# Fitting a nanobody to phosphoglycerate mutase

The starting design is a 124-residue nanobody that sits against a helix and a neighbouring strand of its target, the 2,3-diphosphoglycerate-dependent phosphoglycerate mutase of Lactobacillaceae. Every structure and binding verdict here comes from computation rather than experiment.

Target sequence: MKTVTVYLVRHGQTYFNRYNRMQGWSDSPLTPKGIADAHTAGKRLQSITFDHCYSSDRGRAIHTAEILLSHNINTHIPFSQTELFREEFYGYFEGEDAGKTWVFAGSSHGTKTYEDIIKEYSLDATKDFLNEVDATGDAESATEYWTRLAKGFKWLREQARDGDKVLMVSHGTTIRSIVDKFGEKKFDIMHSPLNGSITTIQLTEEGITVLDYNNSEGDIPE

Starting nanobody: EVQLVESGGGLVQPGGSLRLSCAASGFDFSGAYLSWVRQAPGKGLEWIGRIMQSGVAQYNPSLKSLVTISRDNSKNTLYLQMNSLRAEDTATYYCAKIRPGYVGGSDFEYYEYWGQGTTVTVSS

Modelled complex:
């Protein structure tokens, strides 16, 4: 049975993160702290022999991945980008204040915060609630979101060989959603992964297993 | 047609500084990964360092304190700043474009285009 280990890293802090703005397919630069977080993560990963590196095609993920690669003892790691592991697309709301956006999305459902939607309904419901209020129809529904990620995992299985270790720089809601879907309720998904944190999953032909979530200080599974 | 043209070489005294330029054309410079590589007379190629599209640079550890690589995407130009030059830094200096999908380093088979080089002589 083919087994691939994927090390998911949330990109470093960006200015939209600091300003609490919706940042899916939109993009802002890494802050000085975000750059420092990426260097710290790179040092923690430096001795792992990755067979491939991928990032989403957003600049914040690319910049983070390049910092991670600059620390690794293996200088021959192939690196490319994919749109399949982007952050959720927030459609019309890209760049808007996140607090106001989630009040708007949750109002007809009796909730006032992103966290309340997750508690009262689900993380997937946050996607559908935002899609529901996006008059353009562009924000990803839960179905559209998971269709895209399913293509991403299929593509990743096809690229990888048995025993491969893959470094993947992705995004907070993407990593959180993967862990919520496949983590068998063993992990605290009520908190987003920290910028620069490492989440470890295994891909098999049978599915996805979450080994670790939001690791910012501990030993990293190999 | 892809072109990489190095300039700024010449004679410099020991302890001096020099900045080399590499003018690039014929490809998407802002998305490219690039390296500086040198060859001393009678020696093999020595990787100096690389710079990625976000401006992240990595250097040969033996040269790290002596060199800085930078890029100006508005001018499609790569730079190599060298300080505290020594006689052993006498070499032909090349800029090179790394093949998409790779990050470069000292594995020169992953370099797809090379400049013709500029010669630096460190001599009193």
């Amino acid at each position: 049975m083919k087994t691939v280990t994927v090390y998911l890293v949330r990109h470093g802090q960006t200015y939209f993160n600091r300003y609490n703005r919706m940042q899916g397919w939109s993009d802002s630069p890494l802050t000085p702290k975000g750059i420092a977080d990426a260097h710290t993560a790179g040092k923690r990963l430096q001795s792992i022999t990755f067979d491939h590196c991928y990032s989403s095609d957003r600049g914040r993920a690319i910049h983070t991945a390049e910092i991670l690669l600059s620390h690794n003892i293996n200088t021959h790691i192939p690196f490319s980008q994919t749109e399949l592991f982007r952050e959720e697309f927030y459609g019309y709301f890209e760049g808007e204040d996140a607090g106001k956006t989630w009040v708007f999305a949750g109002s007809s459902h009796g909730t006032k915060t992103y966290e309340d939607i997750i508690k009262e309904y689900s993380l997937d419901a946050t996607k559908d609630f935002l899609n529901e209020v996006d008059a353009t129809g562009d924000a990803e529904s839960a179905t559209e979101y998971w269709t895209r990620l399913a293509k991403g995992f299929k593509w990743l299985r096809e690229q990888a060989r048995d025993g491969d270790k893959v470094l993947m720089v992705s995004h907070g809601t993407t990593i959180r959603s993967i862990v919520d879907k496949f983590g068998e309720k063993k992990f605290d998904i009520m908190h987003s992964p920290l910028n620069g944190s490492i989440t470890t999953i295994q891909l098999t032909e049978e599915g996805i297993t979450v080994l670790d979530y939001n690791n910012s200080e501990g030993d990293i599974p190999e | 047609e892809v072109q990489l043209v190095e300039s700024g070489g010449g004679l410099v005294q020991p302890g001096g500084s020099l900045r080399l330029s590499c003018a690039a054309s014929g490809f998407d410079f802002s998305g490219a990964y690039l390296s500086w590589v040198r060859q001393a007379p009678g020696k093999g190629l020595e990787w100096i360092g690389r710079i990625m599209q976000s401006g992240v640079a990595q250097y040969n550890p033996s040269l790290k304190s002596l060199v800085t690589i930078s890029r100006d995407n508005s001018k499609n130009t790569l730079y190599l700043q060298m300080n505290s030059l020594r006689a052993e830094d006498t070499a032909t200096y090349y800029c090179a474009k790394i093949r998409p999908g790779y990050v470069g380093g000292s594995d020169f088979e992953y370099y797809e285009y090379w400049g013709q080089g500029t010669t630096v002589t460190v001599s009193s």

Numbering runs sequentially along each chain, without an antibody scheme. The nanobody's Tyr33 (CDR1) and Ser54 (CDR2) hydrogen-bond to Glu66 on the target helix, while its Met52 and Val56 pack against that glutamate. In CDR3, Gly101 pairs backbone to backbone with Phe79 on the target strand. All mutations are in the nanobody, each made on the current lead, the best design so far.

## Where the loops meet helix and strand

Problem 1. Tyr33 hydrogen-bonds to target Glu66 and packs against target Phe79, which Tyr102 of CDR3 only grazes. Does Y33F with Y102A make a better or a worse predicted binder?

Solution. A far worse one, with no reliable pose. Phenylalanine lacks the hydroxyl that bonds to the glutamate, a plausible cause, though Y102A may contribute.

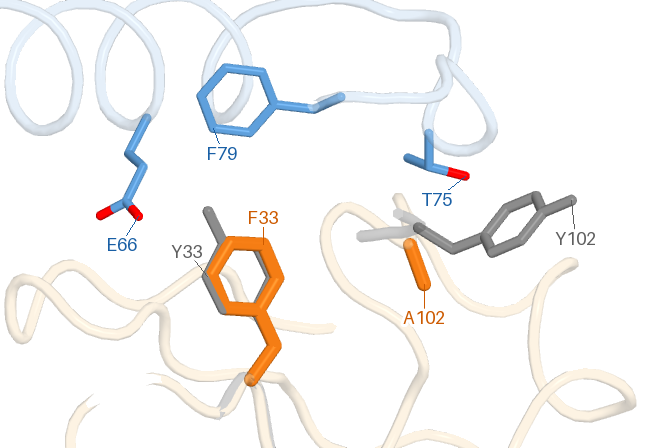
Y33F and Y102A are overlaid on the lead's pose near target Glu66, Thr75 and Phe79, with old side chains gray, new ones orange and target residues blue. The close-ups each come from a single predicted structure, whose polar contacts are dashed; the text goes by what most predictions agree on, which may be fewer bonds.

Problem 2. Gly104 in CDR3 lightly brushes target Thr75 and His76. Compared with the current lead, does G104D improve modelled binding?

Solution. No, it declines sharply, and the nanobody cannot be placed with confidence. A carboxylate may be hard to accommodate so near the target.

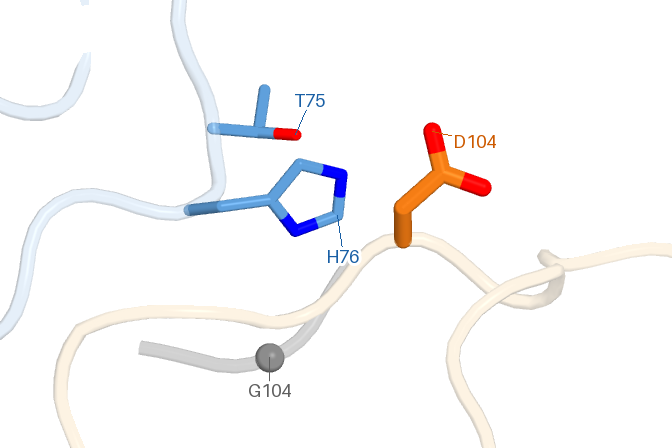
G104D is overlaid on the lead's pose beside target Thr75 and His76.

Problem 3. Met52 rests on target Glu66, Tyr102 skims target Phe79, and Asp107 lies against target His76. Are M52R, Y102M and D107T expected to increase affinity?

Solution. No; a large decrease is expected, without a dependable pose. Arginine near a glutamate does not guarantee a useful salt bridge, although any of the three mutations could be responsible.

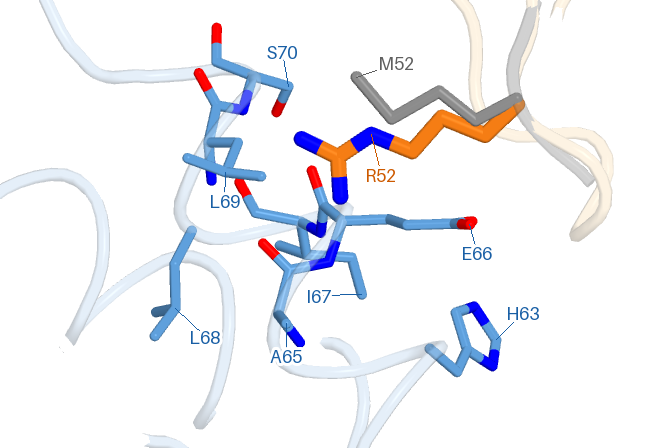
M52R is overlaid on the lead's pose near target Glu66, Leu69 and Ser70.

## CDR2 against the helix

Problem 4. Is predicted binding better after M52L alone, which replaces the methionine lying against target Glu66?

Solution. It is much worse, and no convincing pose emerges. Leucine is also hydrophobic, so its branched shape may be the difficulty.

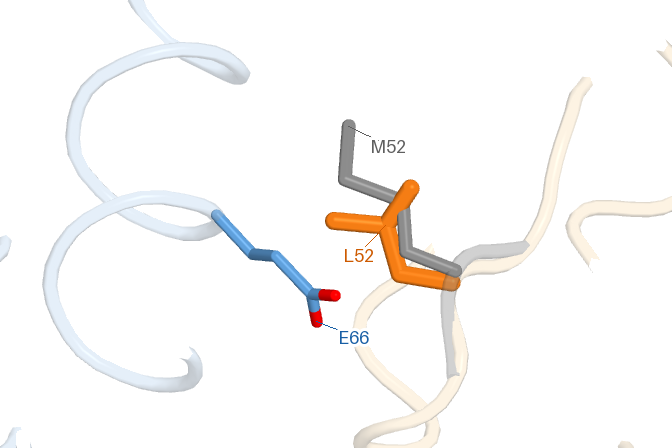
M52L is overlaid on the lead's pose beside target Glu66.

Problem 5. At that same contact with target Glu66, does M52F give a better or a worse predicted binder?

Solution. A better one, which becomes the current lead. Phe52 still packs against the glutamate. Framework Trp47 now meets target Thr75, and Gln58 bonds to the backbone of target Asn72, while Gln53 loses its packing with target Ile62 and Val56 with target Glu66. A flat ring, like flexible methionine, may fit against the helix where leucine's fork cannot.

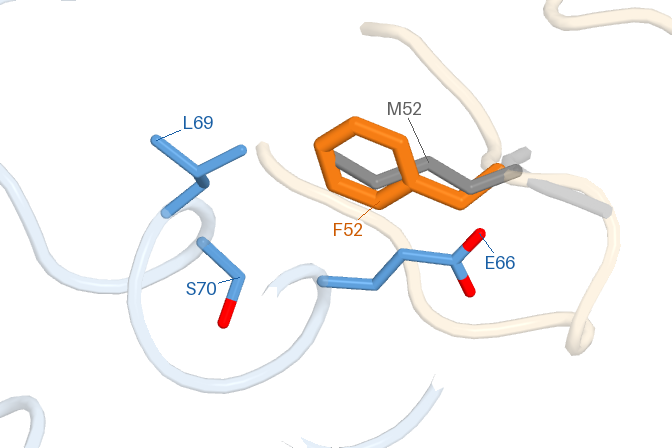
M52F is shown with target Glu66, Leu69 and Ser70.

Problem 6. In CDR2, Arg50 touches target Thr75 and bonds to its backbone, and Val56 contacts target Ile67. In CDR3, Gly101 pairs with target Phe79. Do R50G, V56W and G101V improve modelled binding?

Solution. No, it falls steeply, leaving no trustworthy pose. Losing arginine's hydrogen bond could matter, as could crowding from either larger residue.

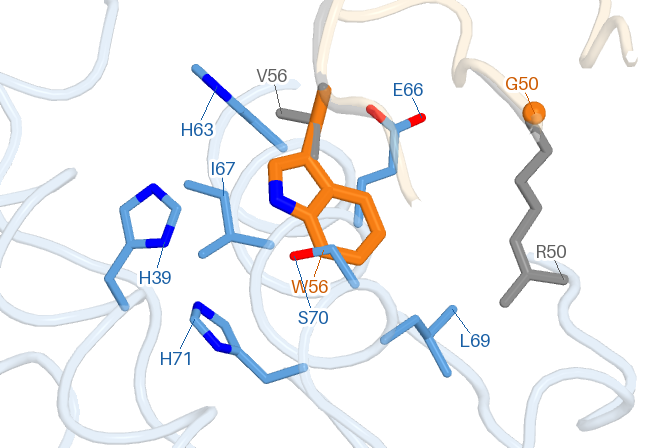
V56W and R50G are overlaid on the lead's pose near target His63, Glu66, Ile67 and Ser70.

## CDR3 along the strand

Problem 7. Phe52 packs against target Glu66, Val103 against target His76 and Ile77, and Ser106 hydrogen-bonds to that histidine. Are F52M, V103Y and S106D expected to raise affinity?

Solution. No; a large drop is expected, and the pose is uncertain. F52M undoes a favorable change, and tyrosine may be too bulky for valine's place, but their effects cannot be separated from that of S106D.

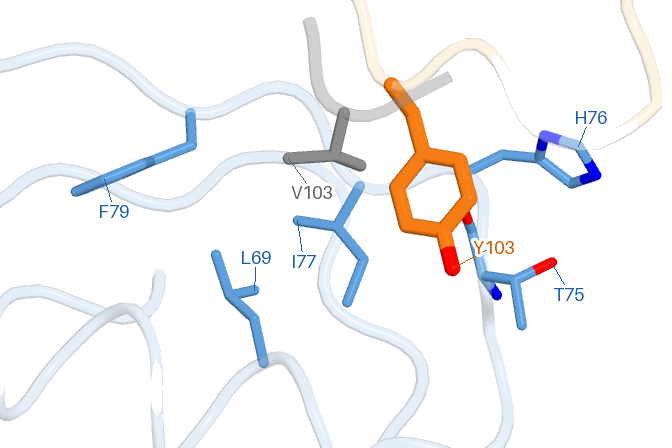
V103Y is shown with target Leu69, His76, Ile77 and Phe79.

Problem 8. Gly104 grazes target Thr75 and His76, while Ser106 bonds to that histidine and Asp107 leans on it. Is computed binding better after G104S, S106D and D107N?

Solution. Better, yes, and all three are carried forward. Ser104 packs against target His76 and hydrogen-bonds to it, Asn107 keeps its contact there, and Asp106 merely brushes target Thr75. Tyr102 gains packing with target His76 and Pro78, and Val103 pairs with the backbone of target Ile77. The loop seems to lie better along the strand, though no single mutation can take the credit.

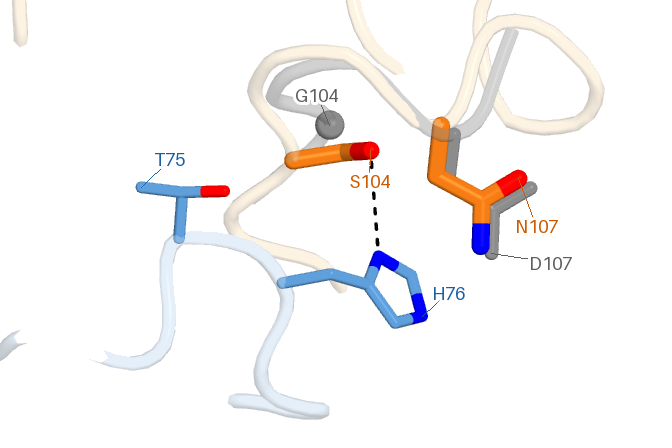
G104S and D107N are shown with target Thr75 and His76.

Problem 9. Gly105 shares a backbone hydrogen bond with target Thr75. Does the G105R version improve on the current lead's predicted binding?

Solution. No, it is far weaker, with no reliable placement. The backbone bond may depend on glycine's small size or its freedom to bend.

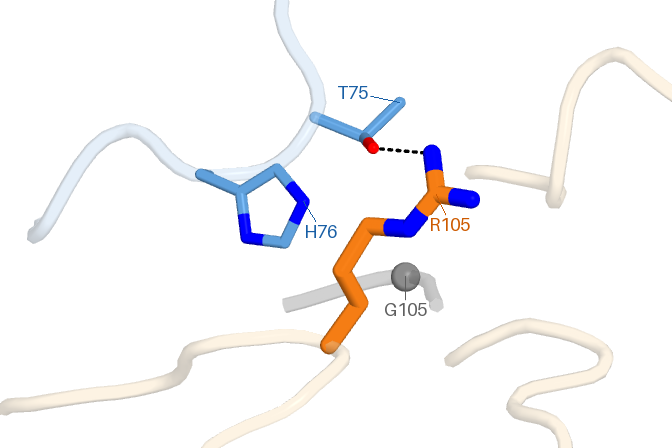
G105R is shown with target Thr75 and His76.

## The helix face and its surroundings

Problem 10. Ser54 touches target His63 and bonds to target Glu66, Ser104 bonds to target His76, and Gly105 pairs with target Thr75. Are S54N, S104G and G105S expected to increase affinity?

Solution. No; a steep loss is expected, and the model settles on no firm pose. Removing the Ser104 hydroxyl and replacing Gly105 could both loosen CDR3, so the effect of Asn54 remains unknown.

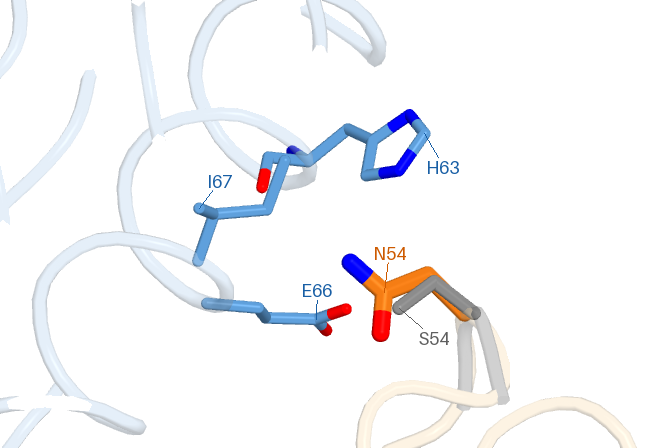
S54N is overlaid on the lead's pose near target His63, Glu66 and Ile67.

Problem 11. Ser54 contacts target His63 and Glu66, while Ala57, also in CDR2, scarcely reaches target Ser70. Is modelled binding better after S54Y and A57T?

Solution. Yes, and this variant becomes the current lead. Tyr54 gives up serine's side-chain bond to target Glu66, keeps the backbone bond, and spreads over target Gly59, Ile62, His63 and Glu66. Val56 regains contact with the glutamate, while Thr57 remains peripheral. The ring's broad coverage of the helix is a likely explanation, though neither mutation is tested alone.

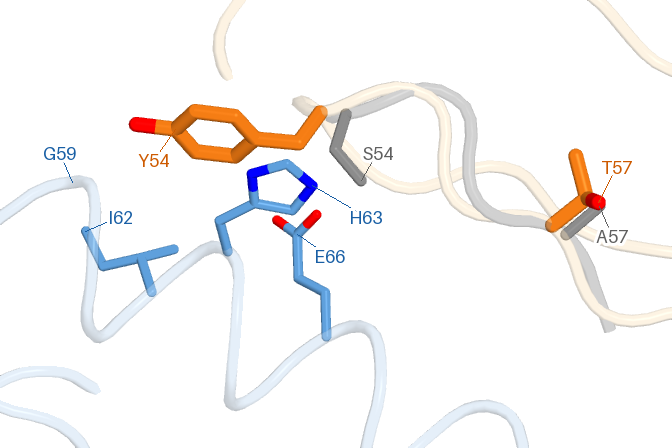
S54Y and A57T are shown with target Gly59, Ile62, His63 and Glu66.

Problem 12. Thr57 makes only glancing contact with target Ser70. Does T57L yield a better or a worse predicted binder?

Solution. A worse one, so threonine stays. Leu57 is just as peripheral, and Ser104 picks up packing against target His76. These contacts do not explain the decline.

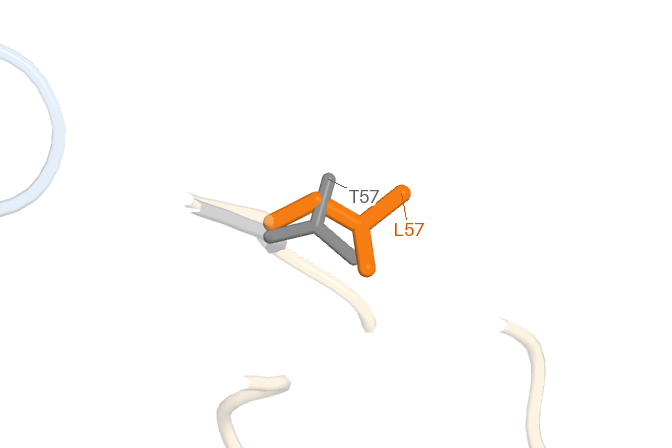
T57L is shown with no target residue close enough to draw.

Problem 13. Phe52 now rests on target Glu66 and Ser70, and Tyr54 covers target Gly59, Ile62, His63 and Glu66. Do F52R and Y54Q improve computed binding?

Solution. No, it declines greatly, and no credible pose remains. Trading both rings for flexible polar chains probably sacrifices much of the packing on the helix.

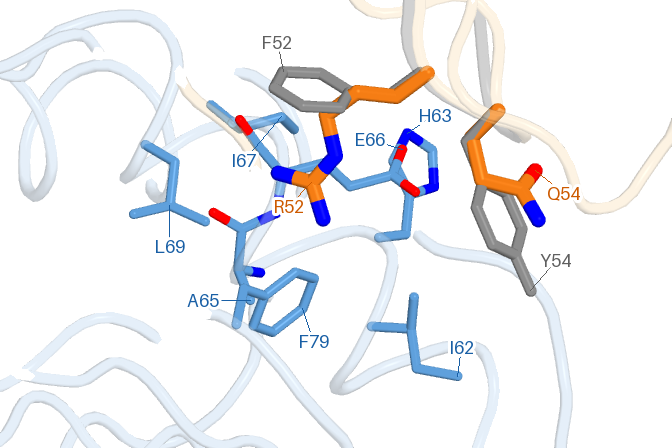
Y54Q and F52R are overlaid on the lead's pose near target Ile62, His63, Glu66 and Leu69.

Problem 14. Gln58 bonds to the backbone of target Ser70, and Asn107 touches target His76. Val103 nestles among target Leu69, Ile77 and Phe79, pairing with the isoleucine's backbone. Are Q58Y, V103M and N107L expected to increase affinity?

Solution. No; a decrease is expected, and the pose shifts. Tyr58 packs against target Ser70 and Thr75 and bonds to the backbone of target Asn72. Leu107 keeps the histidine contact, but Met103 only grazes target Pro78. Tyr33 leaves target Glu66 for target Gln81, Phe52 trades target Ser70 for Leu69, and Trp47 reaches target His76. The new contacts apparently fail to repay those that Val103 and Tyr33 provide in the current lead.

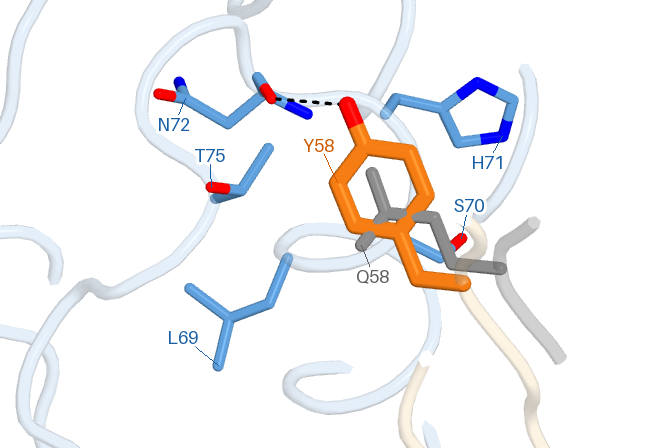
Q58Y is shown with target Ser70, Asn72 and Thr75.

## The interface as a whole

The best design is that of trial 11, carrying M52F, S54Y, A57T, G104S, S106D and D107N. It is predicted to bind far better than the start, with a confidently modelled interface.

Final nanobody: EVQLVESGGGLVQPGGSLRLSCAASGFDFSGAYLSWVRQAPGKGLEWIGRIFQYGVTQYNPSLKSLVTISRDNSKNTLYLQMNSLRAEDTATYYCAKIRPGYVSGDNFEYYEYWGQGTTVTVSS

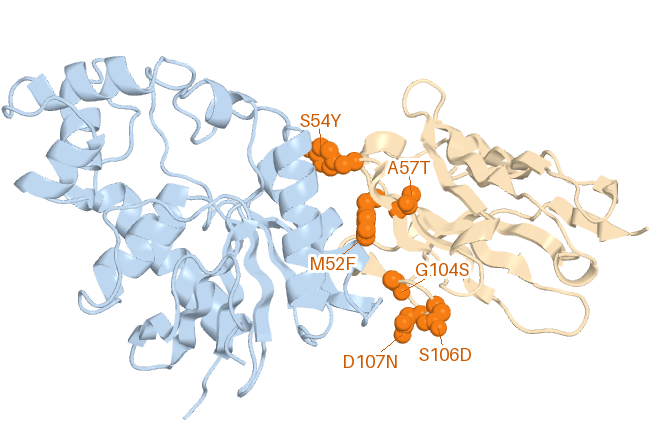
The final complex is shown with the target pale blue, the nanobody pale orange and the side chains that differ from the start as orange spheres.

On the helix, the predictions favor surrounding target Glu66 with hydrogen bonds and aromatic packing. The nanobody's Tyr33, Gln53 and Tyr54 backbone supply the bonds, and its Phe52 and Tyr54 rings cover the helix surface. Nearby, its Arg50 and Gln58 hold the target backbone at Thr75 and Ser70.

Along the strand, they favor CDR3 backbone pairing through Gly101, Val103 and Gly105, with a compact hydrophobic side chain at 103 and small, neutral polar ones at 104 and 107 beside target His76.

The clearest things to avoid in the nanobody are leucine at 52 or 57, aspartate at 104 and arginine at 105, each predicted to weaken binding on its own. Removing the Tyr33 hydroxyl, placing arginine at 52 and enlarging Val103 also look unfavorable, though that evidence comes only from combined mutations.